A binder for this site on a TrkA C-terminal domain-containing protein from Streptomyces has to cope with mixed chemistry. Short helices and loops place greasy side chains next to charges of both signs and exposed backbone, so covering one kind of group means accommodating its neighbours. Every structure and outcome here comes from computation, and none has been measured in the laboratory.

The target sequence, which may be one domain of the protein, is: MARCAGFDYALVRTVAPDLVTSIPLGRGQVRSKYGVTVVGIERPGEDFTYATAETVVQKGVVIVVTGKTHAVETFAELS

The starting binder is a nanobody, numbered sequentially along its chain: EVQLVESGGGVVQPGGSLRLSCVASRILYDDDLMAWYRQTPGNQRDWLATIGEGDTTDYADSVKGRFTVSRDNAKNTVYLQMNSLRPEDTALYYCRDFDYDYWGQGTLVTVSS

Folding the sequences together gives this model.
């Protein structure tokens, strides 16, 4: 068996679903509703930056999310 | 398809009050996440207030204490009570349904002497 016991988290880049845009990340209830945390953003023409609770993501921005693998996969399908 | 219709906008003097309504074409449940935004010319839509599960509310600092979001799910309606209005509150006000990521067409609020 090659699976690590108890480690079931993923880190994924995805285009931000509309549901997380135009609201400060800490106010959008992303973690409570989808079980994921936005840890970073990649705006066009800019370097990666860490996300904060006050970060507002615009439509079309790439985000980096983490959470349990199933939650992250489900979240990425919203795009 | 989900439709949202905002109403209640108008012209009001500084210090005045307005109550906006947002009627949804679907049944709203206690765990639905609904929000109010506004947009001034040349700017992105600004988040103002959210109402979610158990009528839990949250507000942007710029409107906290002056604006109150509420809802009546029997009427599929979300409200925004706006008090102590200022000229800077002049904007097009939008309702947003997070579950379907849909926006209404907006209702205009003008605060002017």
């Amino acid at each position: 068996m090659a699976r690590c016991a108890g480690f079931d988290y993923a880190l994924v880049r995805t285009v931000a679903p509309d549901l997380v845009t135009s609201i400060p990340l800490g106010r959008g209830q992303v973690r409570s509703k989808y079980g994921v945390t936005v840890v970073g953003i990649e705006r066009p023409g800019e370097d990666f930056t860490y996300a904060t609770a006050e970060t507002v993501v615009q439509k079309g921005v790439v985000i980096v999310v983490t959470g349990k693998t199933h939650a992250v996969e489900t979240f990425a399908e919203l795009s | 398809e989900v439709q949202l219709v905002e109403s209640g906008g108008g012209v009001v003097q500084p210090g005045g009050s307005l109550r906006l309504s947002c009627v949804a074409s679907r049944i709203l449940y206690d765990d639905d996440l609904m929000a109010w935004y506004r947009q001034t010319p040349g700017n992105q839509r600004d988040w103002l207030a959210t109402i979610g599960e158990g009528d839990t509310t949250d507000y942007a600092d710029s409107v906290k204490g002056r604006f109150t979001v509420s809802r009546d799910n029997a009427k599929n309606t979300v409200y925004l009570q706006m008090n102590s209005l200022r000229p800077e509150d002049t904007a097009l006000y939008y309702c947003r349904d997070f579950d379907y990521d849909y926006w209404g067409q907006g209702t205009l609020v003008t605060v002017s002497s």

In the starting model, the binder's framework Tyr37 hydrogen-bonds to the backbone of target Ser22, while framework Trp47 lies against target Ile23, Pro24 and Arg27. The CDR2 and CDR3 loops supply most of the other contacts. All mutations below are in the binder.

The first candidate combines asparagine in place of tyrosine 59 in CDR2 with two CDR3 mutations, phenylalanine 98 to valine and aspartate 99 to proline. Grafting these onto the starting design improves its predicted grip. The backbone hydrogen bond from position 59 to target Arg27 fades to a glancing contact. Val98 keeps target Leu19 but gives up Ile23, and position 99 shifts from brushing target Lys33 to brushing Leu19 and Tyr34. Elsewhere, binder Asp31 gains a backbone hydrogen bond to target Lys33, binder Leu33 meets target Gly28, and binder Thr50 meets target Ile23. The binder may be seating differently, though no single mutation can be credited. All three are carried forward.

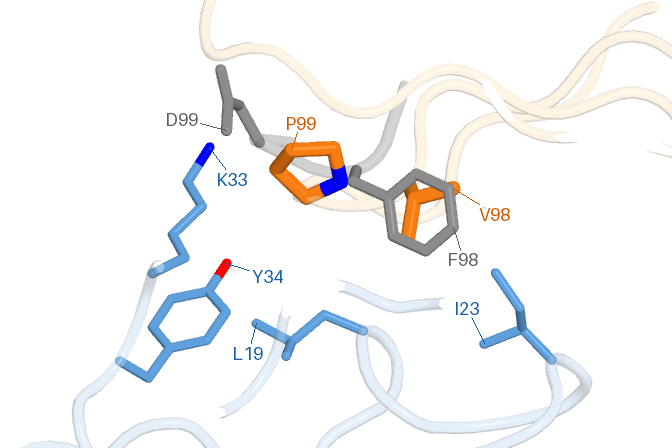
Phenylalanine 98 to valine and aspartate 99 to proline near target Leu19, Ile23, Lys33 and Tyr34, with old side chains gray, new ones orange and target residues blue. Throughout, dashed lines are the polar contacts of just the one model drawn; some don't hold up in repeat predictions, and the text doesn't count them.

With aspartate 58 to glutamine in CDR2, the binder is predicted to associate far less readily than the best design so far. Asp58 rests against target Arg27 and forms a salt bridge with it, whereas the glutamine variant cannot be placed reliably. Glutamine is neutral and longer, so the loss of charge, the change in reach or both could be responsible. Asp58 stays.

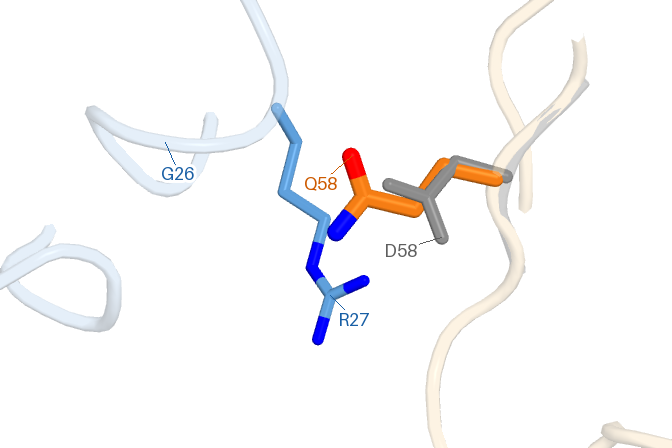
Aspartate 58 to glutamine, laid onto the earlier design's pose, with target Gly26 and Arg27.

In terms of predicted binding, threonine 50 to serine in CDR2 is an improvement. Thr50 presses against target Ile23, while serine, lacking the methyl group, only grazes Ile23 and Arg27. Less contact is favored here, perhaps because the smaller side chain relieves crowding. Ser50 joins the best design so far.

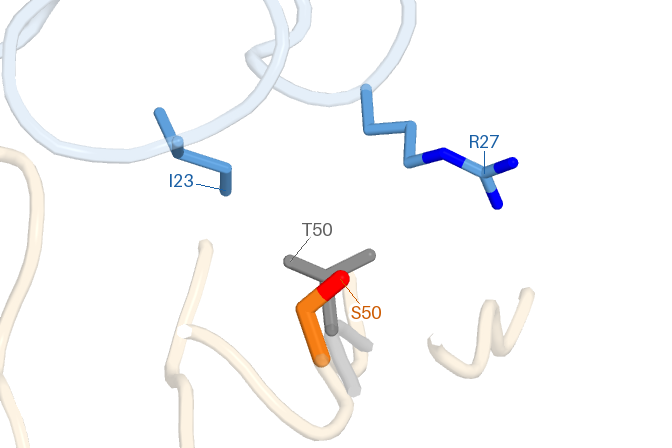
Threonine 50 to serine, with target Ile23 and Arg27.

Carrying aspartate 101 to asparagine in CDR3, the modelled complex appears about as stable as before. Asp101 is in a mixed position: it forms a salt bridge with target Lys59 but also sits against the like-charged target Asp18. Asparagine gives up the bridge and replaces the repulsion with a hydrogen bond to Asp18. These effects plausibly cancel, and Asp101 is retained.

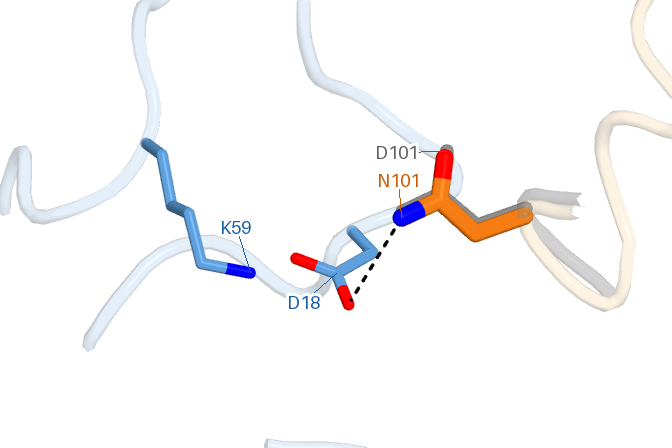
Aspartate 101 to asparagine, with target Asp18 and Lys59.

Proline 99 to valine in CDR3 is likely a major setback. Pro99 makes only light contact with target Leu19 and Lys33, yet the prediction finds no dependable arrangement for the valine variant. Such light contact hardly explains the loss. Proline restricts the backbone, so its role may be to shape the loop, and it is kept.

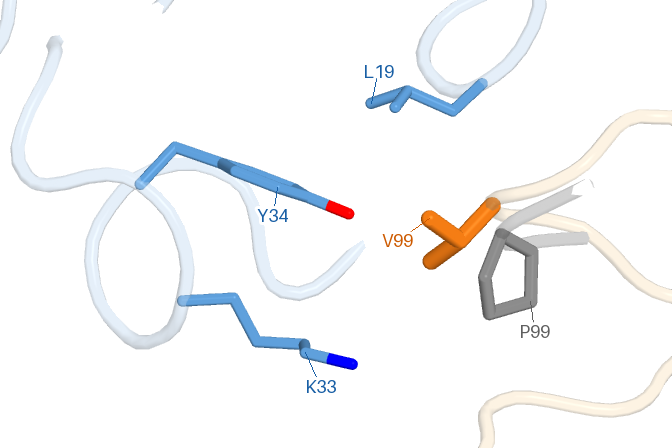
Proline 99 to valine, laid onto the earlier design's pose, with target Leu19, Lys33 and Tyr34.

Reverting valine 98 to phenylalanine in CDR3 greatly loosens the predicted grip. Val98 nestles against target Leu19, and with the ring restored the binder's placement becomes uncertain. Phenylalanine reached both Leu19 and Ile23 in the starting design, but may no longer fit now that position 99 is proline and other residues have changed. Val98 remains.

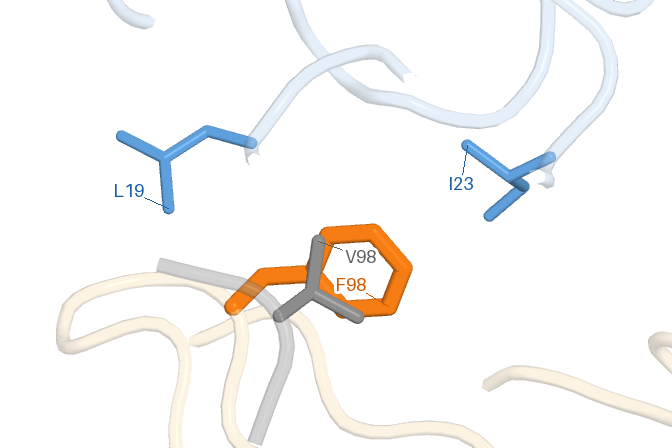
Valine 98 to phenylalanine, with target Leu19 and Ile23.

With aspartate 101 to tyrosine, the binder is expected to associate less readily than the best design so far. The ring lies against target Asp18 and Lys59, removing both the repulsion and the salt bridge, while binder Val98 loses its contact with target Leu19. The added bulk may shift CDR3 away from that hydrophobic contact. The mutation is dropped.

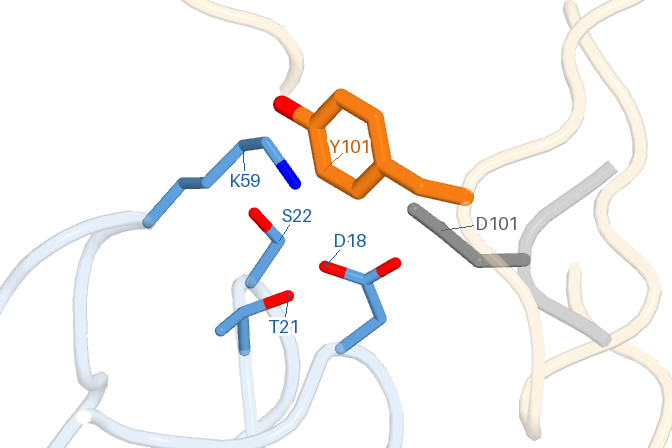
Aspartate 101 to tyrosine, with target Asp18, Thr21, Ser22 and Lys59.

Leucine 33 to valine in CDR1, aspartate 58 to glutamate and aspartate 101 to asparagine together are a large step backward in predicted binding. Beforehand, binder Leu33 covers target Gly28 and Gln29, and the aspartates pair with target Arg27 and Lys59. Afterwards, no trustworthy binding geometry emerges. Asn101 alone makes little difference, so suspicion falls on the shorter Val33 or the longer Glu58, though their effects cannot be separated. None is kept.

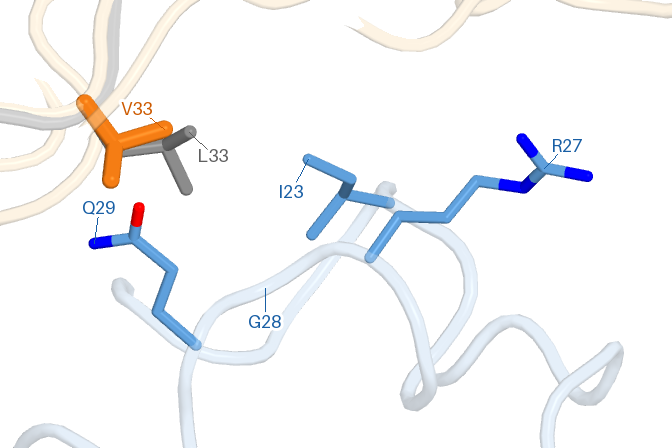
Leucine 33 to valine, laid onto the earlier design's pose, with target Ile23, Arg27, Gly28 and Gln29.

Carrying aspartate 31 to tyrosine in CDR1, the modelled complex appears less stable. Both residues make the same backbone hydrogen bond to target Lys33, so the contacts do not explain the decline. A negative charge may simply suit the neighbourhood of a lysine better than a neutral ring does. Asp31 stays.

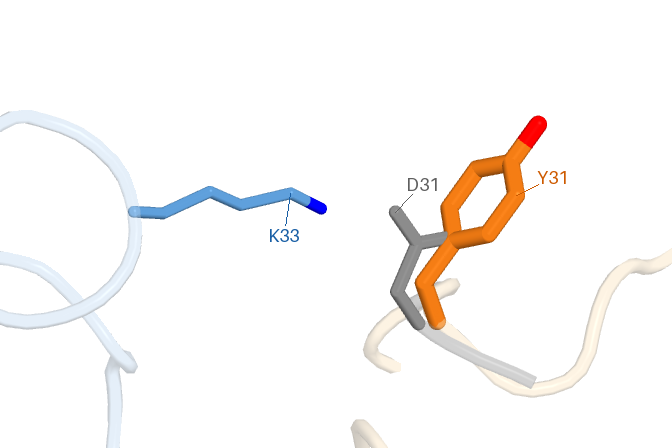
Aspartate 31 to tyrosine, with target Lys33.

Leucine 33 to alanine in CDR1, combined with arginine 96 to valine and proline 99 to glutamine in CDR3, is likely a severe setback. In the best design so far, Arg96 hydrogen-bonds to the backbone of target Asp18 and Thr21, binder Leu33 covers target Gly28 and Gln29, and Pro99 skims target Leu19 and Lys33. The variant has no well-defined position on the target. It sheds hydrophobic surface, hydrogen-bond donors and a loop restraint at once, any of which could matter. The set is discarded.

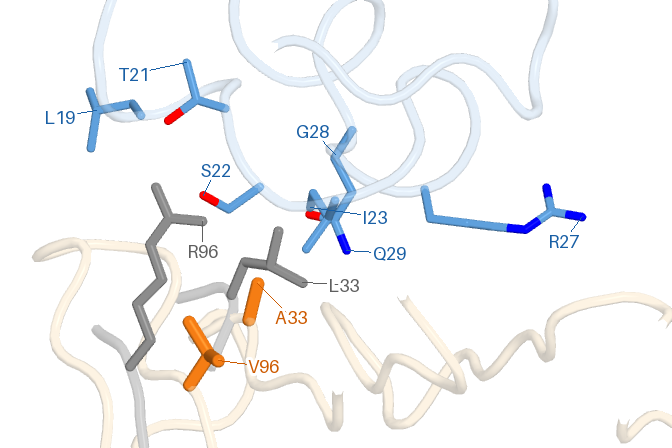
Leucine 33 to alanine and arginine 96 to valine, with target Leu19, Thr21, Ser22, Ile23, Arg27, Gly28 and Gln29.

Introducing tyrosine 29 to leucine in CDR1 tightens the predicted grip. Neither side chain touches the target consistently. Nearby, binder Asp31 loses its backbone bond to target Lys33, and binder Leu33 loses its contact with target Gln29. The contacts do not account for the gain, which may come from a change in how CDR1 folds. Leu29 is carried forward.

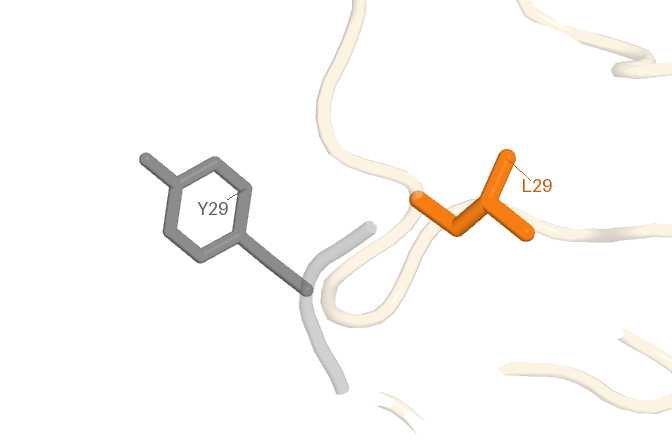
Tyrosine 29 to leucine, with the old binder laid onto the new pose and no target residue close enough to be drawn.

With arginine 96 to glutamine in CDR3, association is predicted to be far poorer. The hydrogen bonds from Arg96 to the backbone of target Asp18 and Thr21 give way to a complex that cannot be modelled with confidence. Arginine's long, charged side chain suits backbone carbonyls, and glutamine probably lacks the reach and donors to replace it. Arg96 is retained.

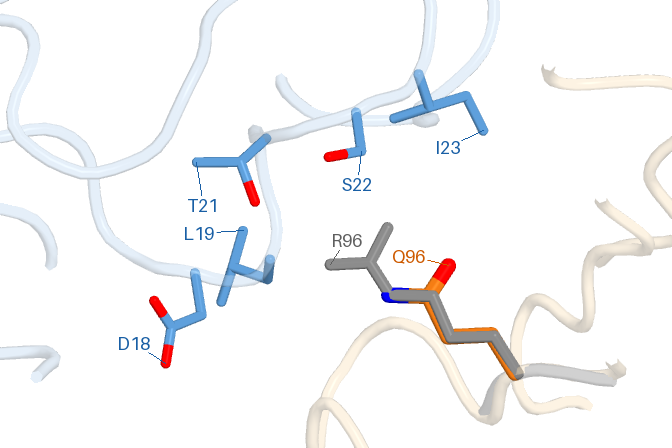
Arginine 96 to glutamine, laid onto the earlier design's pose, with target Asp18, Leu19, Thr21, Ser22 and Ile23.

For predicted binding, aspartate 101 to glutamine is a large step backward. Gln101 still lies against target Asp18, but has neither aspartate's salt bridge to target Lys59 nor asparagine's hydrogen bond to Asp18. One extra methylene may put the amide out of register. Size alone is not the explanation, since the larger tyrosine costs less. Asp101 stays.

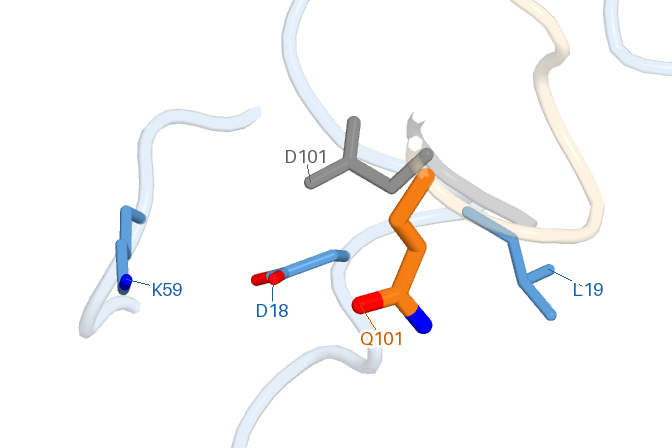
Aspartate 101 to glutamine, with target Asp18, Leu19 and Lys59.

Carrying arginine 96 to histidine, the modelled complex appears far less stable. The binder again lacks a reliable placement once the arginine that bonds to the backbone of target Asp18 and Thr21 is gone. Histidine is shorter and mostly neutral, which suggests that this pocket needs more than just a polar residue. The mutation is not kept.

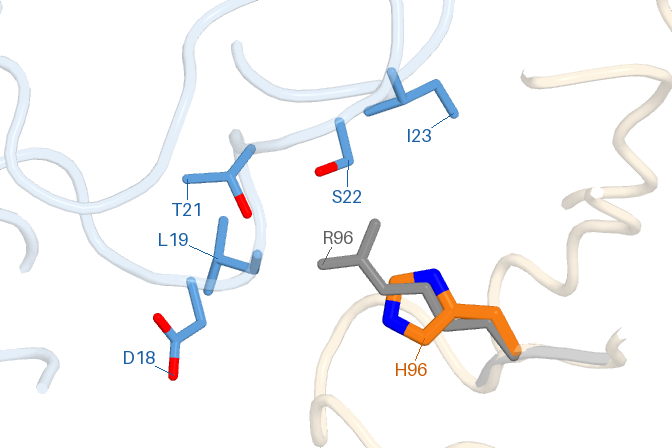
Arginine 96 to histidine, laid onto the earlier design's pose, with target Asp18, Leu19, Thr21, Ser22 and Ile23.

Aspartate 101 to asparagine, now alongside Leu29, is likely a wash. As before, a hydrogen bond to target Asp18 replaces both the repulsion from that residue and the salt bridge to target Lys59. The bridge therefore seems dispensable when a similarly shaped side chain compensates. The best design so far keeps Asp101.

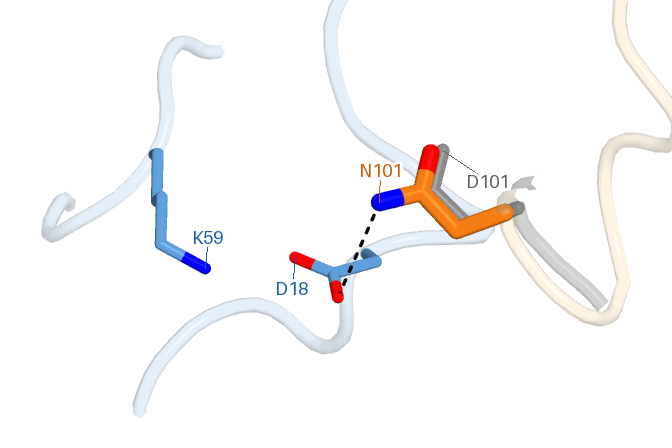
Aspartate 101 to asparagine in the Leu29 background, with target Asp18 and Lys59.

Grafting on threonine 56 to serine and asparagine 59 to tyrosine in CDR2, with valine 98 to leucine in CDR3, sharply weakens the predicted grip. Ser56 gains a hydrogen bond to target Gln29 where threonine had no lasting contact, and position 59 only brushes target Arg27 either way. Leu98 lies against target Ile23 instead of Leu19. That shift is a plausible cause, given the phenylalanine result, but leucine is not tested alone. All three are dropped.

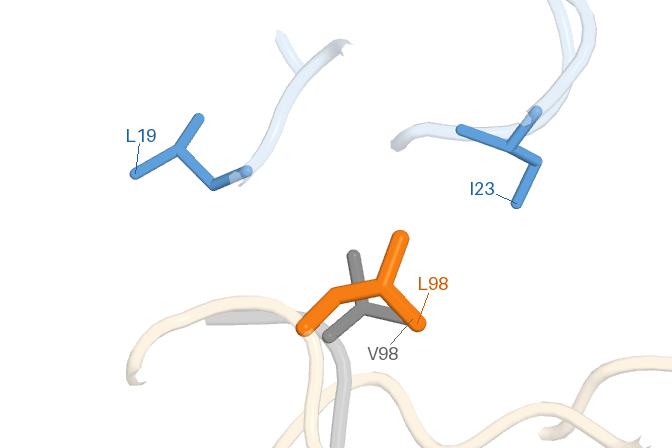
Valine 98 to leucine, with target Leu19 and Ile23.

With glutamate 53 to leucine in CDR2, the binder is predicted to associate less readily. Glu53 makes a backbone hydrogen bond to target Gln29, whereas Leu53 merely skims that residue. Because the bond involves backbone, the hydrophobic replacement may act indirectly by repositioning the loop. Glu53 is retained.

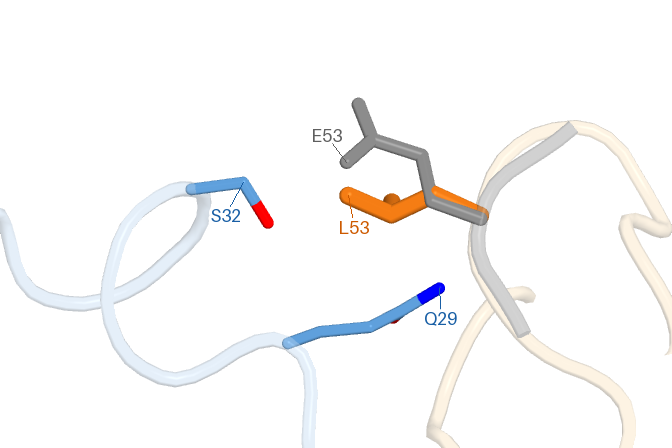
Glutamate 53 to leucine, with target Gln29 and Ser32.

The best design overall carries Leu29, Ser50, Asn59, Val98 and Pro99. It is predicted to bind far better than the starting nanobody, and its interface is modelled with confidence.

Its sequence is: EVQLVESGGGVVQPGGSLRLSCVASRILLDDDLMAWYRQTPGNQRDWLASIGEGDTTDNADSVKGRFTVSRDNAKNTVYLQMNSLRPEDTALYYCRDVPYDYWGQGTLVTVSS

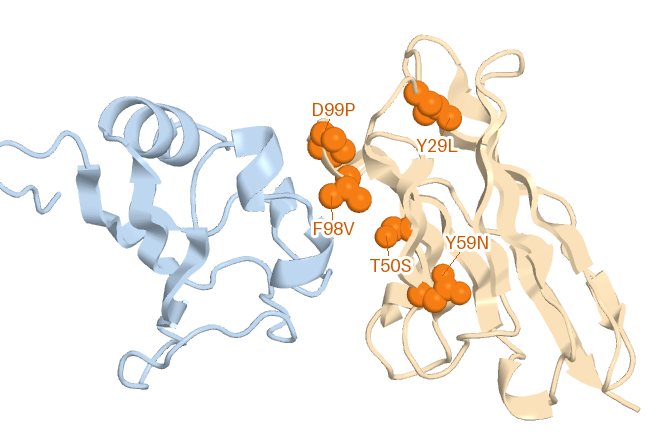
The whole final complex, with the target pale blue, the binder pale orange and side chains that differ from the start as orange spheres.

The predictions favor a binder with Arg96 reaching the backbone of target Asp18 and Thr21, Asp58 paired with target Arg27, and a compact Val98 against target Leu19, followed by Pro99. Position 101, between target Asp18 and Lys59, does best with a short polar side chain, either aspartate or asparagine. Binder Tyr37 and Trp47 cover target Ser22 through Pro24 and Arg27, and binder Leu33 covers target Gly28, although the aromatics are never varied and Leu33 only in combination. Around this core, the predictions prefer a small serine at 50, leucine at 29 and acidic residues at 31 and 53. They argue against replacing Arg96 or Pro99, putting glutamine at 58, enlarging position 98, or lengthening the side chain at 101.